How can an antibody grip a helical surface where greasy and aromatic side chains lie among lysines? The former are best buried, while the charges need water or a polar partner. The target posing this problem is a bacterial four-helix bundle protein.

Target sequence: MAFKFESLKIWKESVKFASEVYDLTKKFPKSEQFGLTNQLNRAAVSISLNIAEGEGRGSDSDLSRFIRIAIGSLNEVVTILHVCLDQKYISQKEFDIFYKRCENISKMLHGFLNYLKL

Starting antibody Fv: VH: QVQLVQSGAEVKKPGSSVKVSCKASGGSKGFSYISWVRQAPGQGLEWMGGILNINGAANYAQKFQGRVTITADESTSTAYMELSSLRSEDTAVYYCARLDIEPLSSFFWGQGTLVTVSS VL: DIQMTQSPSSLSASVGDRVTITCRASQSIIYFYNWYQQKPGKAPKLLIYAADNLESGVPSRFSGSGSGTDFTLTISSLQPEDFATYYCQQSGTPRFTFGQGTKVEIK

Predicted structure:
């Protein structure tokens, strides 16, 4: 791996998740192109971006701070998924799958954060 | 899969020290937290302390503060627990347990080391 | 430190019974509570980690649930090999704590 953050499993999983979100939003109405589609995609990508930025800052304190920001972006994804379900842009089955993915990423981020500042 | 192999059983006299080793094979290179847990005969599980392998940061249960030292040697993938000023009530099976922080994963436990303290 | 209180301390059950063991934490814990099975002379065996994740090789009759301060291990249909002592444990801080254990005995 050429870049140090690329070896972080939480980063790898969050990038994969962002790609899955992009696939999900391909079917959203064109009227949401600059609304929910944009918001959801951006929140999903922000998870991985914040992990990478935190790693690049070079201290455990900075990494912890950016992991907390990544958790915030994950919470945005969860919120938007609820709205997408209510608007029927995604099915209950799609919501359940992505919600479980969000929960697993949340466990990874919180676990990482809890042990960074031992 | 990670396997943890602990050093063999020991018989010690009161007032002496014991050092138990825990060697990992198949281990992760990421963040790992190695804990030591003991179990006296007929009793429950008691956490003693733990060490983060990447930076050597250690944390100890208040009960054992001052008597326990936990260290890790990354070059040999081995953690150590040393308990000093042994008493008869320190007779127990001592376990190491490893938590791999990445990915989200379970604990891996060593087979246990019986330490008997008797005069 | 976070205190973990298990109940019951022991129970008698028959093969096929649904068994429920509860654990209460003195502080709220997000995700990081675990369940172990231990048989005499053996190391603890992880069953459930991070609240509800089933450890590889553990039968699906075991499940974990709960949030905040109240957590539950459920065995949907008790089997002969399930008679053992069960422990809850928190790893939400680096200072681990265990419940006192629940002994499951054959009726």
């Amino acid at each position: 791996m050429a870049f140090k953050f690329e070896s972080l499993k939480i980063w790898k999983e969050s990038v994969k998740f962002a790609s899955e979100v992009y696939d999900l939003t391909k079917k959203f109405p064109k009227s949401e192109q600059f609304g929910l589609t944009n918001q959801l995609n951006r929140a999903a990508v922000s998870i991985s971006l914040n992990i990478a930025e935190g790693e690049g800052r070079g201290s455990d304190s900075d990494l912890s701070r950016f992991i907390r920001i990544a958790i915030g972006s994950l919470n945005e994804v969860v919120t938007i998924l609820h709205v997408c379900l209510d608007q029927k842009y995604i099915s209950q089955k799609e919501f359940d799958i992505f919600y479980k993915r969000c929960e697993n990423i949340s466990k990874m981020l919180h676990g990482f954060l809890n042990y960074l500042k031992l | 899969q990670v396997q943890l192999v602990q050093s063999g059983a020991e018989v010690k006299k009161p007032g002496s020290s014991v050092k138990v080793s825990c060697k990992a094979s198949g281990g992760s290179k990421g963040f790992s937290y190695i804990s030591w847990v003991r179990q006296a005969p007929g009793q429950g599980l008691e956490w003693m302390g733990g060490i983060l392998n990447i930076n050597g940061a250690a944390n100890y249960a208040q009960k054992f503060q001052g008597r326990v030292t936990i260290t890790a040697d990354e070059s040999t993938s081995t953690a150590y627990m040393e308990l000093s000023s042994l008493r008869s009530e320190d007779t127990a099976v001592y376990y190491c347990a490893r938590l791999d922080i990445e990915p989200l994963s379970s604990f891996f436990w060593g087979q246990g080391t019986l330490v008997t303290v008797s005069s | 430190d976070i205190q973990m209180t298990q109940s019951p301390s022991s129970l008698s059950a028959s093969v096929g019974d649904r068994v429920t063991i509860t654990c209460r934490a003195s502080q709220s814990i997000i995700y990081f509570y675990n369940w172990y099975q231990q048989k005499p002379g053996k190391a603890p065996k992880l069953l459930i980690y991070a609240a509800d994740n089933l450890e590889s090789g553990v039968p699906s009759r075991f499940s974990g649930s709960g949030s905040g301060t109240d957590f539950t291990l459920t065995i949907s249909s008790l089997q002969p090999e399930d008679f053992a002592t069960y422990y809850c444990q928190q790893s939400g801080t680096p200072r681990f704590t265990f419940g006192q254990g629940t002994k499951v005995e054959i009726k």

Binder residues carry the prefix H: (heavy chain) or L: (light chain), and target residues carry none. Numbering is sequential along each chain and follows no antibody scheme. All structures and outcomes here are computed, and none has been tested by experiment. Each round mutates the template, the best design so far, which at first is the starting Fv.

Problem 1. H:Phe31, in CDR-H1, rests against Phe112 and Leu116, and the backbone of L:Gly92, in CDR-L3, hydrogen-bonds to Asn114. Would H:Phe31→His with L:Gly92→Arg help or hurt the predicted interaction?

Solution. Hurt, and badly. No reliable bound arrangement emerges. Polar histidine may suit the greasy patch poorly, but either mutation could be responsible.

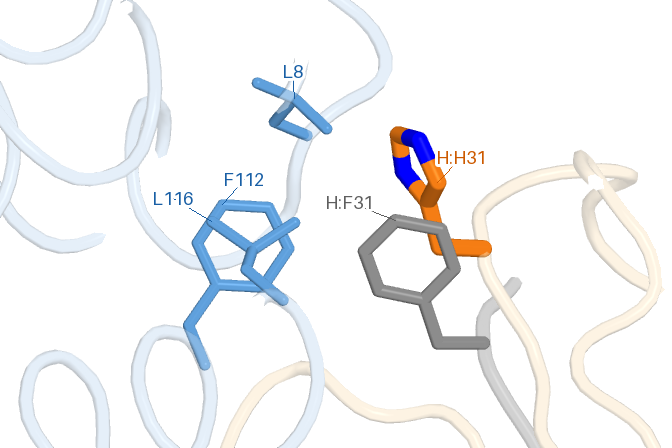
H:Phe31→His beside Leu8, Phe112 and Leu116, with the old side chain gray, the new one orange and target residues blue. The close-ups each come from a single predicted structure, whose polar contacts are dashed; the text goes by what most predictions agree on, which may be fewer bonds.

Problem 2. H:Leu104 touches Lys107; L:Phe32 touches Lys107, His110 and Gly111; L:Pro94 touches Tyr115 and Leu118. Are H:Leu104→Met, L:Phe32→Tyr and L:Pro94→Glu, together with H:Phe31→Ile, a predicted upgrade over the template?

Solution. No, a steep downgrade. The complex is too uncertain to read. Placing a carboxylate against nonpolar groups at L:94 is one plausible cost among several.

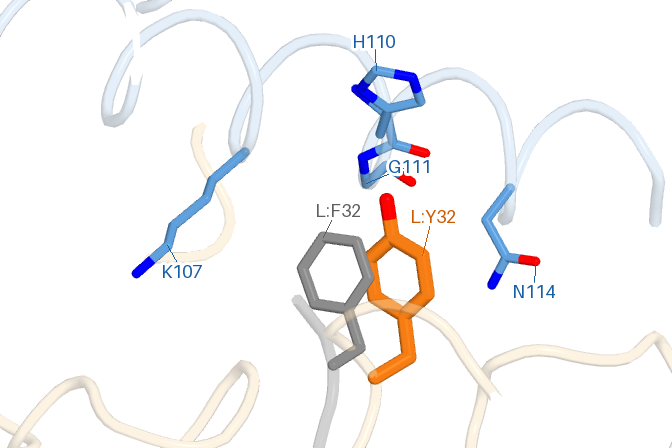
L:Phe32→Tyr near Lys107, His110, Gly111 and Asn114.

Problem 3. Like L:Pro94, its CDR-L3 neighbor L:Phe96 leans on Tyr115. Is the variant with L:Pro94→Asp and L:Phe96→Leu expected to bind worse than the template?

Solution. Yes, it is worse. Its placement is unresolved, but adding a charge and removing an aromatic ring could each weaken the nonpolar cover around Tyr115.

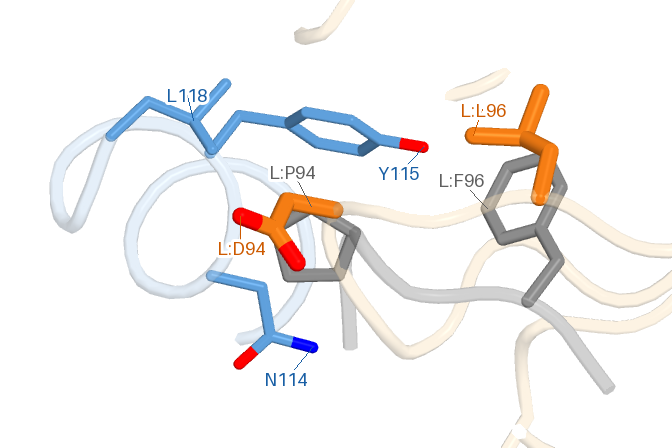
L:Pro94→Asp and L:Phe96→Leu near Asn114, Tyr115 and Leu118.

Problem 4. H:Leu52, in CDR-H2, meets Leu118, while L:Asp52, in CDR-L2, forms a salt bridge with Lys107. Do H:Leu52→Tyr and L:Asp52→Ala hurt predicted binding?

Solution. Yes, severely, leaving no trustworthy model of the complex. Alanine cannot pair with the lysine's charge, and the bulkier tyrosine may crowd the end of the target chain.

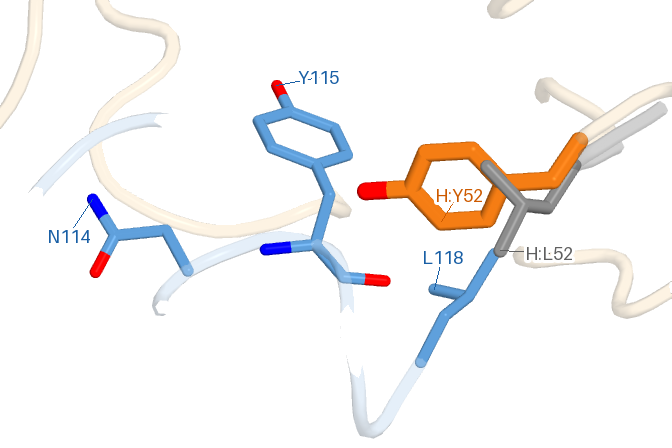
H:Leu52→Tyr, laid onto the template's pose, near Asn114, Tyr115 and Leu118.

Problem 5. L:Tyr31, in CDR-L1, hydrogen-bonds to Ser106 and lies against it, Lys107 and His110. Should L:Tyr31→Phe, combined with L:Phe96→Leu beside Tyr115, make the binder stick better?

Solution. No, predicted binding is worse. L:Phe31 keeps only Lys107, and L:Leu96 hardly reaches Tyr115. A new salt bridge from H:Asp100 to Lys9 does not compensate. L:Leu96 has now appeared in two losses, suggesting that Tyr115 prefers a ring there.

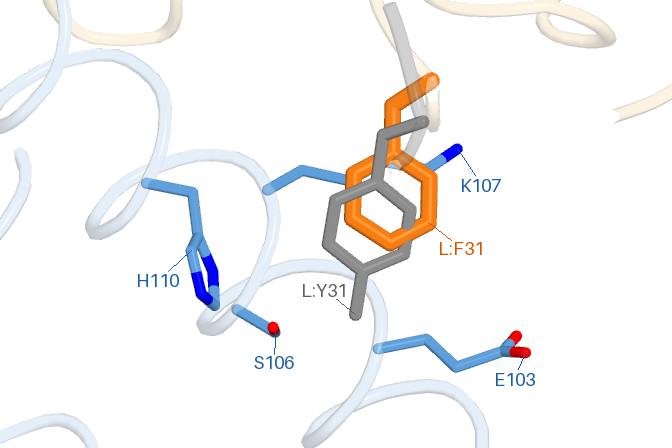
L:Tyr31→Phe near Glu103, Ser106, Lys107 and His110.

Problem 6. H:Glu102, in CDR-H3, hydrogen-bonds to the backbone of Lys9 and touches Lys9 and Phe112. Would H:Glu102→Lys, along with H:Phe31→Ile, H:Leu52→Pro and L:Gly92→Leu, help or hurt in the prediction?

Solution. Hurt, by a wide margin, with no dependable docking. Lysine cannot accept a hydrogen bond as glutamate does, and Lys9 may repel it, though the other mutations share the suspicion.

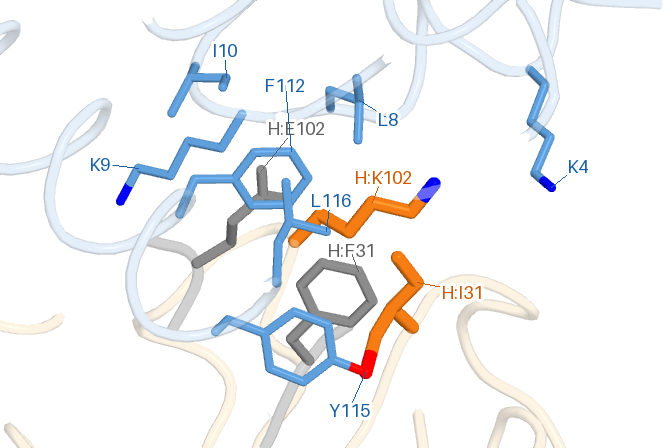
H:Glu102→Lys and H:Phe31→Ile near Leu8, Lys9, Ile10, Phe112 and Leu116.

Problem 7. H:Ser28 only grazes Lys9, and L:Gly92 holds Asn114 through its backbone. Is H:Ser28→Leu with L:Gly92→Arg an upgrade for modelled binding?

Solution. No, it is a large downgrade, again without a credible complex. Arginine at L:92 is shared with round 1 and so is suspect, but no contacts are available to explain why.

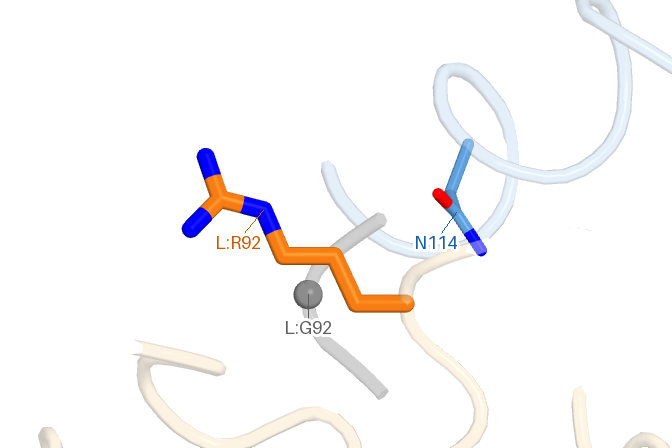
L:Gly92→Arg beside Asn114.

Problem 8. H:Ile101, in CDR-H3, contacts both Phe112 and Tyr115. Is a variant combining H:Ile101→His with H:Phe31→Tyr, L:Asp52→Arg and L:Pro94→Val predicted to be worse than the template?

Solution. Yes, far worse, and where it sits is unclear. Likely costs are a polar ring on the aromatic patch and a positive charge facing Lys107.

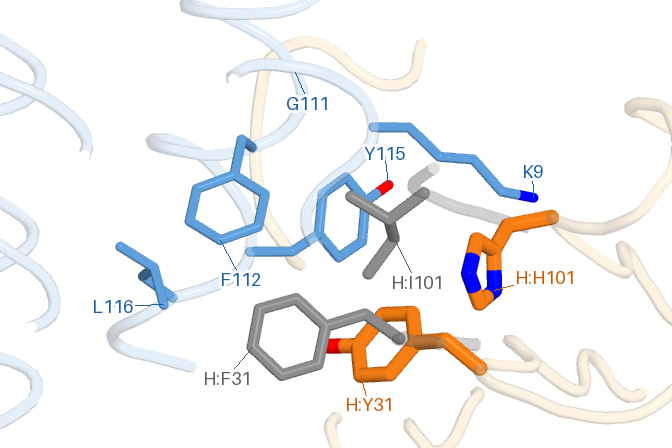
H:Ile101→His and H:Phe31→Tyr, laid onto the template's pose, near Lys9, Phe112, Tyr115 and Leu116.

Problem 9. H:Phe31 covers Phe112 and Leu116, while L:Tyr31 spans Ser106, Lys107 and His110. Do H:Phe31→Tyr and L:Tyr31→Gln hurt the computed binding?

Solution. Yes, they do. H:Tyr31 keeps the old contacts and adds Leu8. L:Gln31 hydrogen-bonds to Lys107 but leaves Ser106 and His110, while the L:Ala50 backbone and L:Asn53 lose their bonds to Lys107. Disturbing the groups around this lysine may cost more than the new bond returns.

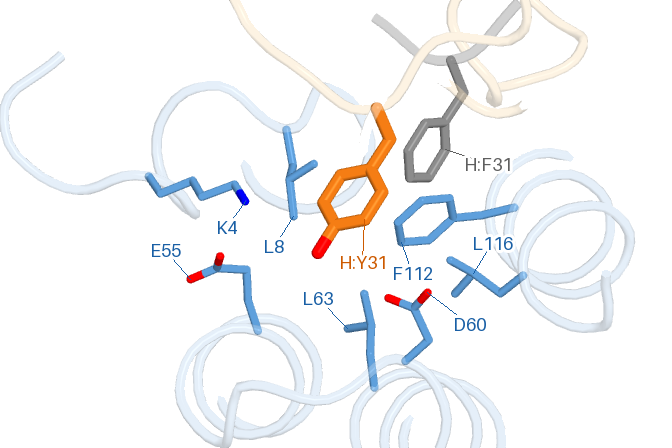
H:Phe31→Tyr near Leu8, Glu55, Leu63, Phe112 and Leu116.

Problem 10. L:Tyr31 and L:Asp52 both engage Lys107, by packing and by charge respectively. Would L:Tyr31→His and L:Asp52→Pro be expected to tighten the grip?

Solution. No, predicted binding is much worse, and no convincing pose remains. Every replacement of L:Asp52 has accompanied a large loss, which points to its salt bridge, although none was tried alone.

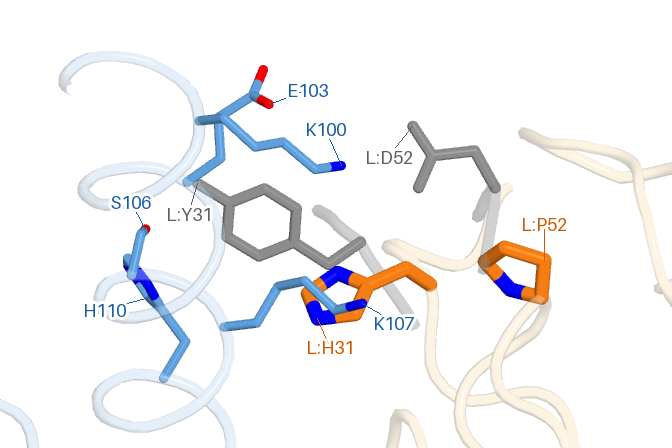
L:Tyr31→His and L:Asp52→Pro near Lys100, Glu103, Ser106, Lys107 and His110.

Problem 11. L:Ile29 makes no lasting target contact, and the backbone of L:Ser91 hydrogen-bonds to Tyr115. Would L:Ile29→Val and L:Ser91→Thr help or hurt the modelled interaction?

Solution. Hurt. The bound arrangement becomes uncertain, so contacts offer no explanation. Either small change might alter the shape of a light-chain loop.

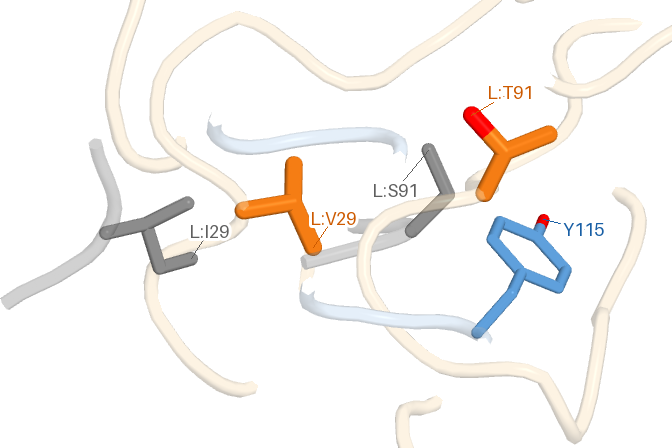
L:Ser91→Thr and L:Ile29→Val, shown with Tyr115.

Problem 12. H:Gly30 has no regular target partner, H:Glu102 and H:Pro103 lie against Lys9, and L:Ser91 bonds to Tyr115. Are H:Gly30→Arg, H:Glu102→Asp, H:Pro103→Asp and L:Ser91→Trp a predicted upgrade?

Solution. Yes, and this variant becomes the template. H:Asp102 keeps the Lys9 backbone bond and Phe112 contact, touches Leu8 and Ile10, and pairs backbone to backbone with Ile10. H:Asp103 forms a salt bridge with Lys9. H:Arg30 forms another with Glu55 and bonds to the backbone of Lys4. L:Trp91 keeps its backbone bond and adds packing against Tyr115.

Elsewhere, H:Phe31 gains Leu8 and Leu63, while L:Tyr31 releases Ser106 and His110. The shorter acid at H:102 may draw CDR-H3 closer, but the credit belongs to the whole set.

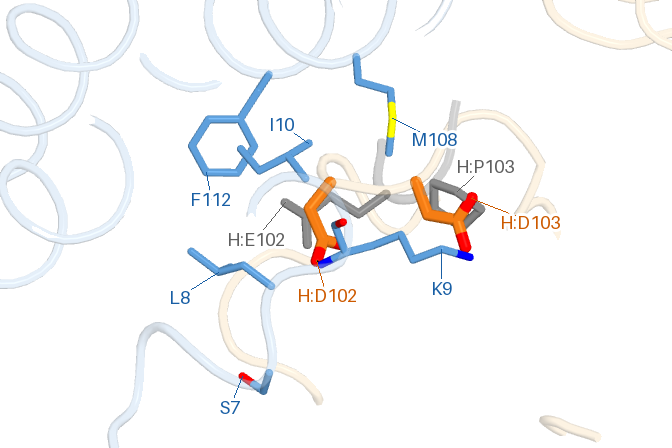
H:Glu102→Asp and H:Pro103→Asp near Leu8, Lys9, Ile10 and Phe112.

Problem 13. H:Phe31 now touches Leu8, Leu63, Phe112 and Leu116, and H:Asp102 grips the stretch from Leu8 to Ile10. Is the variant with H:Phe31→Tyr and H:Asp102→Glu worse than the template at predicted binding?

Solution. Yes, it is worse. H:Tyr31 retains its packing and adds a hydrogen bond to Glu55, but H:Glu102 touches only Leu8. H:Arg30 also loses its hold on Lys4, leaving their like charges close together. Glutamate's extra methylene probably fits this loop arrangement less well.

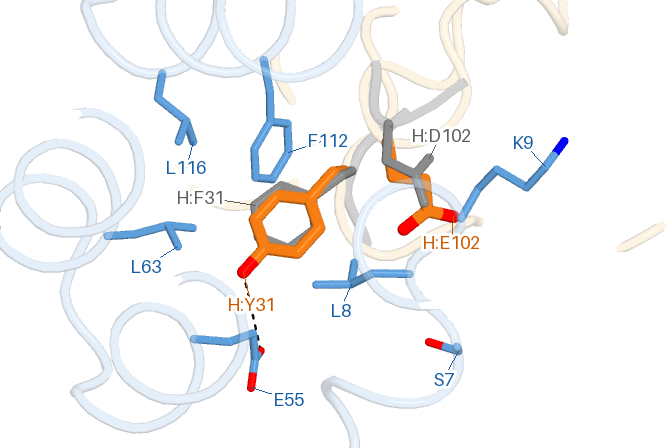
H:Asp102→Glu and H:Phe31→Tyr near Leu8, Lys9, Glu55, Leu63, Phe112 and Leu116.

Problem 14. H:Leu104 rests on Lys107 and Met108, and L:Phe32 on His110 and Gly111. Do H:Leu104→Asn and L:Phe32→His hurt predicted binding?

Solution. No, it is essentially unchanged, and the template stays. Both new residues keep these contacts, and L:His32 adds a hydrogen bond to the Lys107 backbone. These positions seem to tolerate polar groups of similar size.

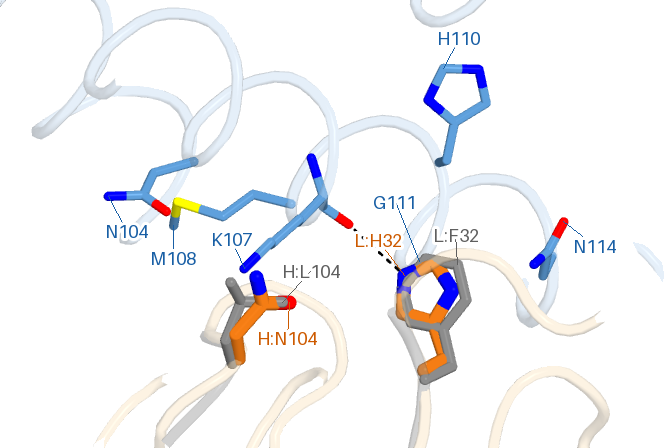
L:Phe32→His and H:Leu104→Asn near Lys107, Met108, His110 and Gly111.

Problem 15. H:Ile54, in CDR-H2, scarcely brushes Asp60, and L:Tyr31 now touches only Lys107. Should H:Ile54→Phe with L:Tyr31→Phe make the binder stick better?

Solution. Yes, predicted binding improves, and both mutations enter the template. H:Phe54 reaches Asp60 and Leu116, while L:Phe31 stays on Lys107. H:Asn55 trades its bond to Asp60 for one to the Leu118 backbone, L:Asn53 bonds to Asn104, and H:Arg30 leaves Lys4.

The larger side chain at H:54 plausibly covers more of the target. Unlike in round 5, the L:Tyr31 hydroxyl has no Ser106 bond to lose, so removing it may cost little.

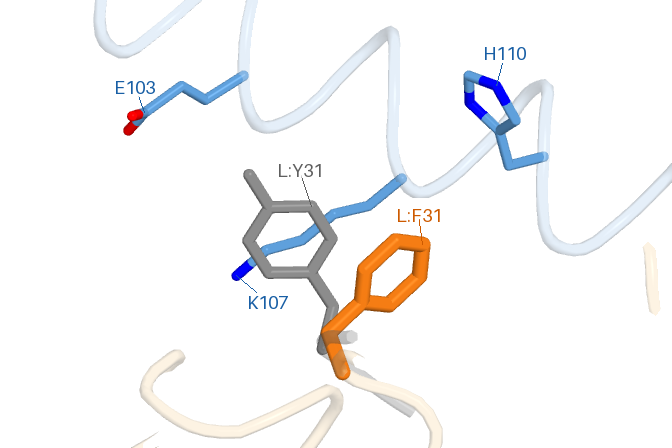
L:Tyr31→Phe near Glu103, Lys107 and His110.

Problem 16. H:Leu99, in CDR-H3, lies against Tyr115, and L:Gly92 still bonds to Asn114. Would H:Leu99→Gln and L:Gly92→Lys help or hurt the predicted interaction?

Solution. Help, and both are carried forward. Each new residue preserves the old contact. H:Tyr33 gains Leu118, L:Phe31 gains His110, and H:Asn55 returns from Leu118 to Asp60, while H:Phe31 loses Leu116 and H:Leu104 loses Met108. These shifts do not clearly explain the gain. Glycine is evidently not required at L:92, so the earlier losses with arginine and leucine may reflect their companion mutations or the older template.

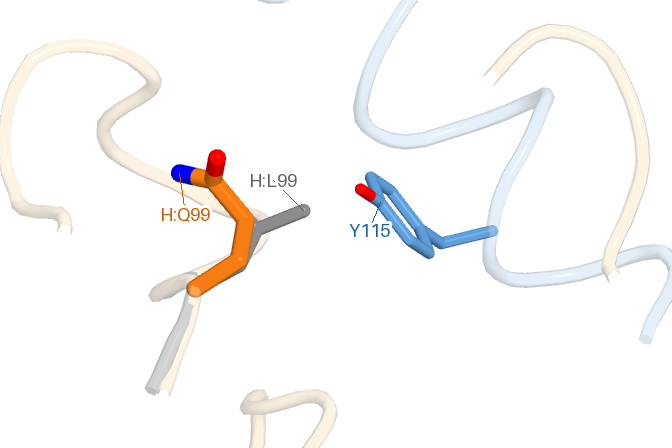
H:Leu99→Gln beside Tyr115.

Problem 17. H:Arg30 forms a salt bridge with Glu55, and H:Leu52 touches Tyr115 and Leu118. Are H:Arg30→Lys and H:Leu52→Ala an upgrade for computed binding?

Solution. Yes, an upgrade, and both are kept. Neither new residue holds a steady target contact, but L:Phe96 now reaches Leu118. Trimming H:52 may let the target's last residue settle against the light chain, although this is only an inference.

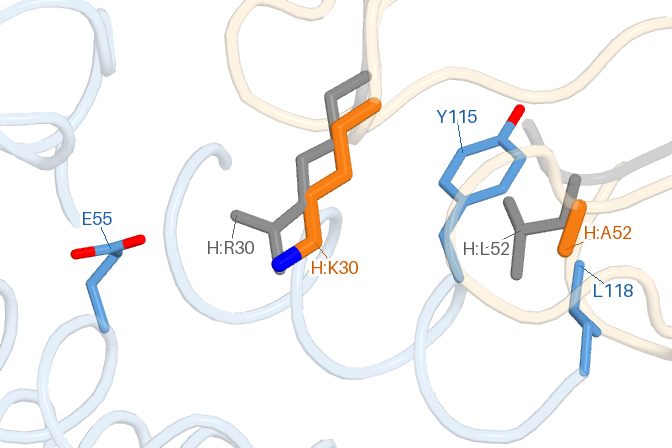
H:Leu52→Ala and H:Arg30→Lys, shown with Glu55, Tyr115 and Leu118.

This variant, which gathers the mutations of rounds 12, 15, 16 and 17, is the best overall. Its interface is modelled with confidence, and it is predicted to bind far better than the starting Fv.

Final design: VH: QVQLVQSGAEVKKPGSSVKVSCKASGGSKKFSYISWVRQAPGQGLEWMGGIANFNGAANYAQKFQGRVTITADESTSTAYMELSSLRSEDTAVYYCARQDIDDLSSFFWGQGTLVTVSS VL: DIQMTQSPSSLSASVGDRVTITCRASQSIIFFYNWYQQKPGKAPKLLIYAADNLESGVPSRFSGSGSGTDFTLTISSLQPEDFATYYCQQWKTPRFTFGQGTKVEIK

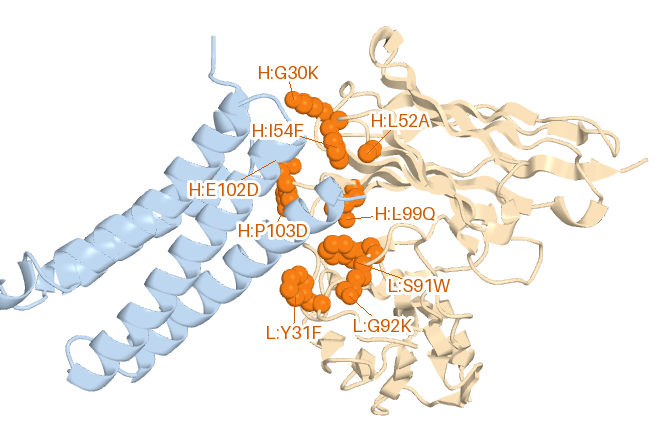
The whole final complex, with the target pale blue, the binder pale orange and side chains that differ from the start as orange spheres.

What does this target want? The predictions favor a largely nonpolar cover over the end of its last helix. H:Tyr33, H:Ile101, L:Trp91 and L:Phe96 surround Tyr115, with H:Gln99 acceptable alongside, and H:Tyr33, L:Pro94 and L:Phe96 meet Leu118. Phenylalanine at H:31 covers Leu8, Leu63 and Phe112, and at H:54 it covers Leu116. Rings at L:31 and L:32 lie against His110.

At the lysines, the predictions favor acids: L:Asp52 for Lys107, supported by hydrogen bonds from L:Ala50 and L:Asn53, and aspartates at H:102 and H:103 by Lys9, the former short enough for a close backbone fit. L:91 and L:92 hold Asn114 through their backbones.

They disfavor losing the acid at L:52, lengthening or reversing the one at H:102, putting acids at L:94, and replacing phenylalanine at H:31 or L:96. H:52 fares best when small, and the salt bridge to Glu55 appears dispensable. Because every round combines mutations, these preferences are inferred from patterns across variants.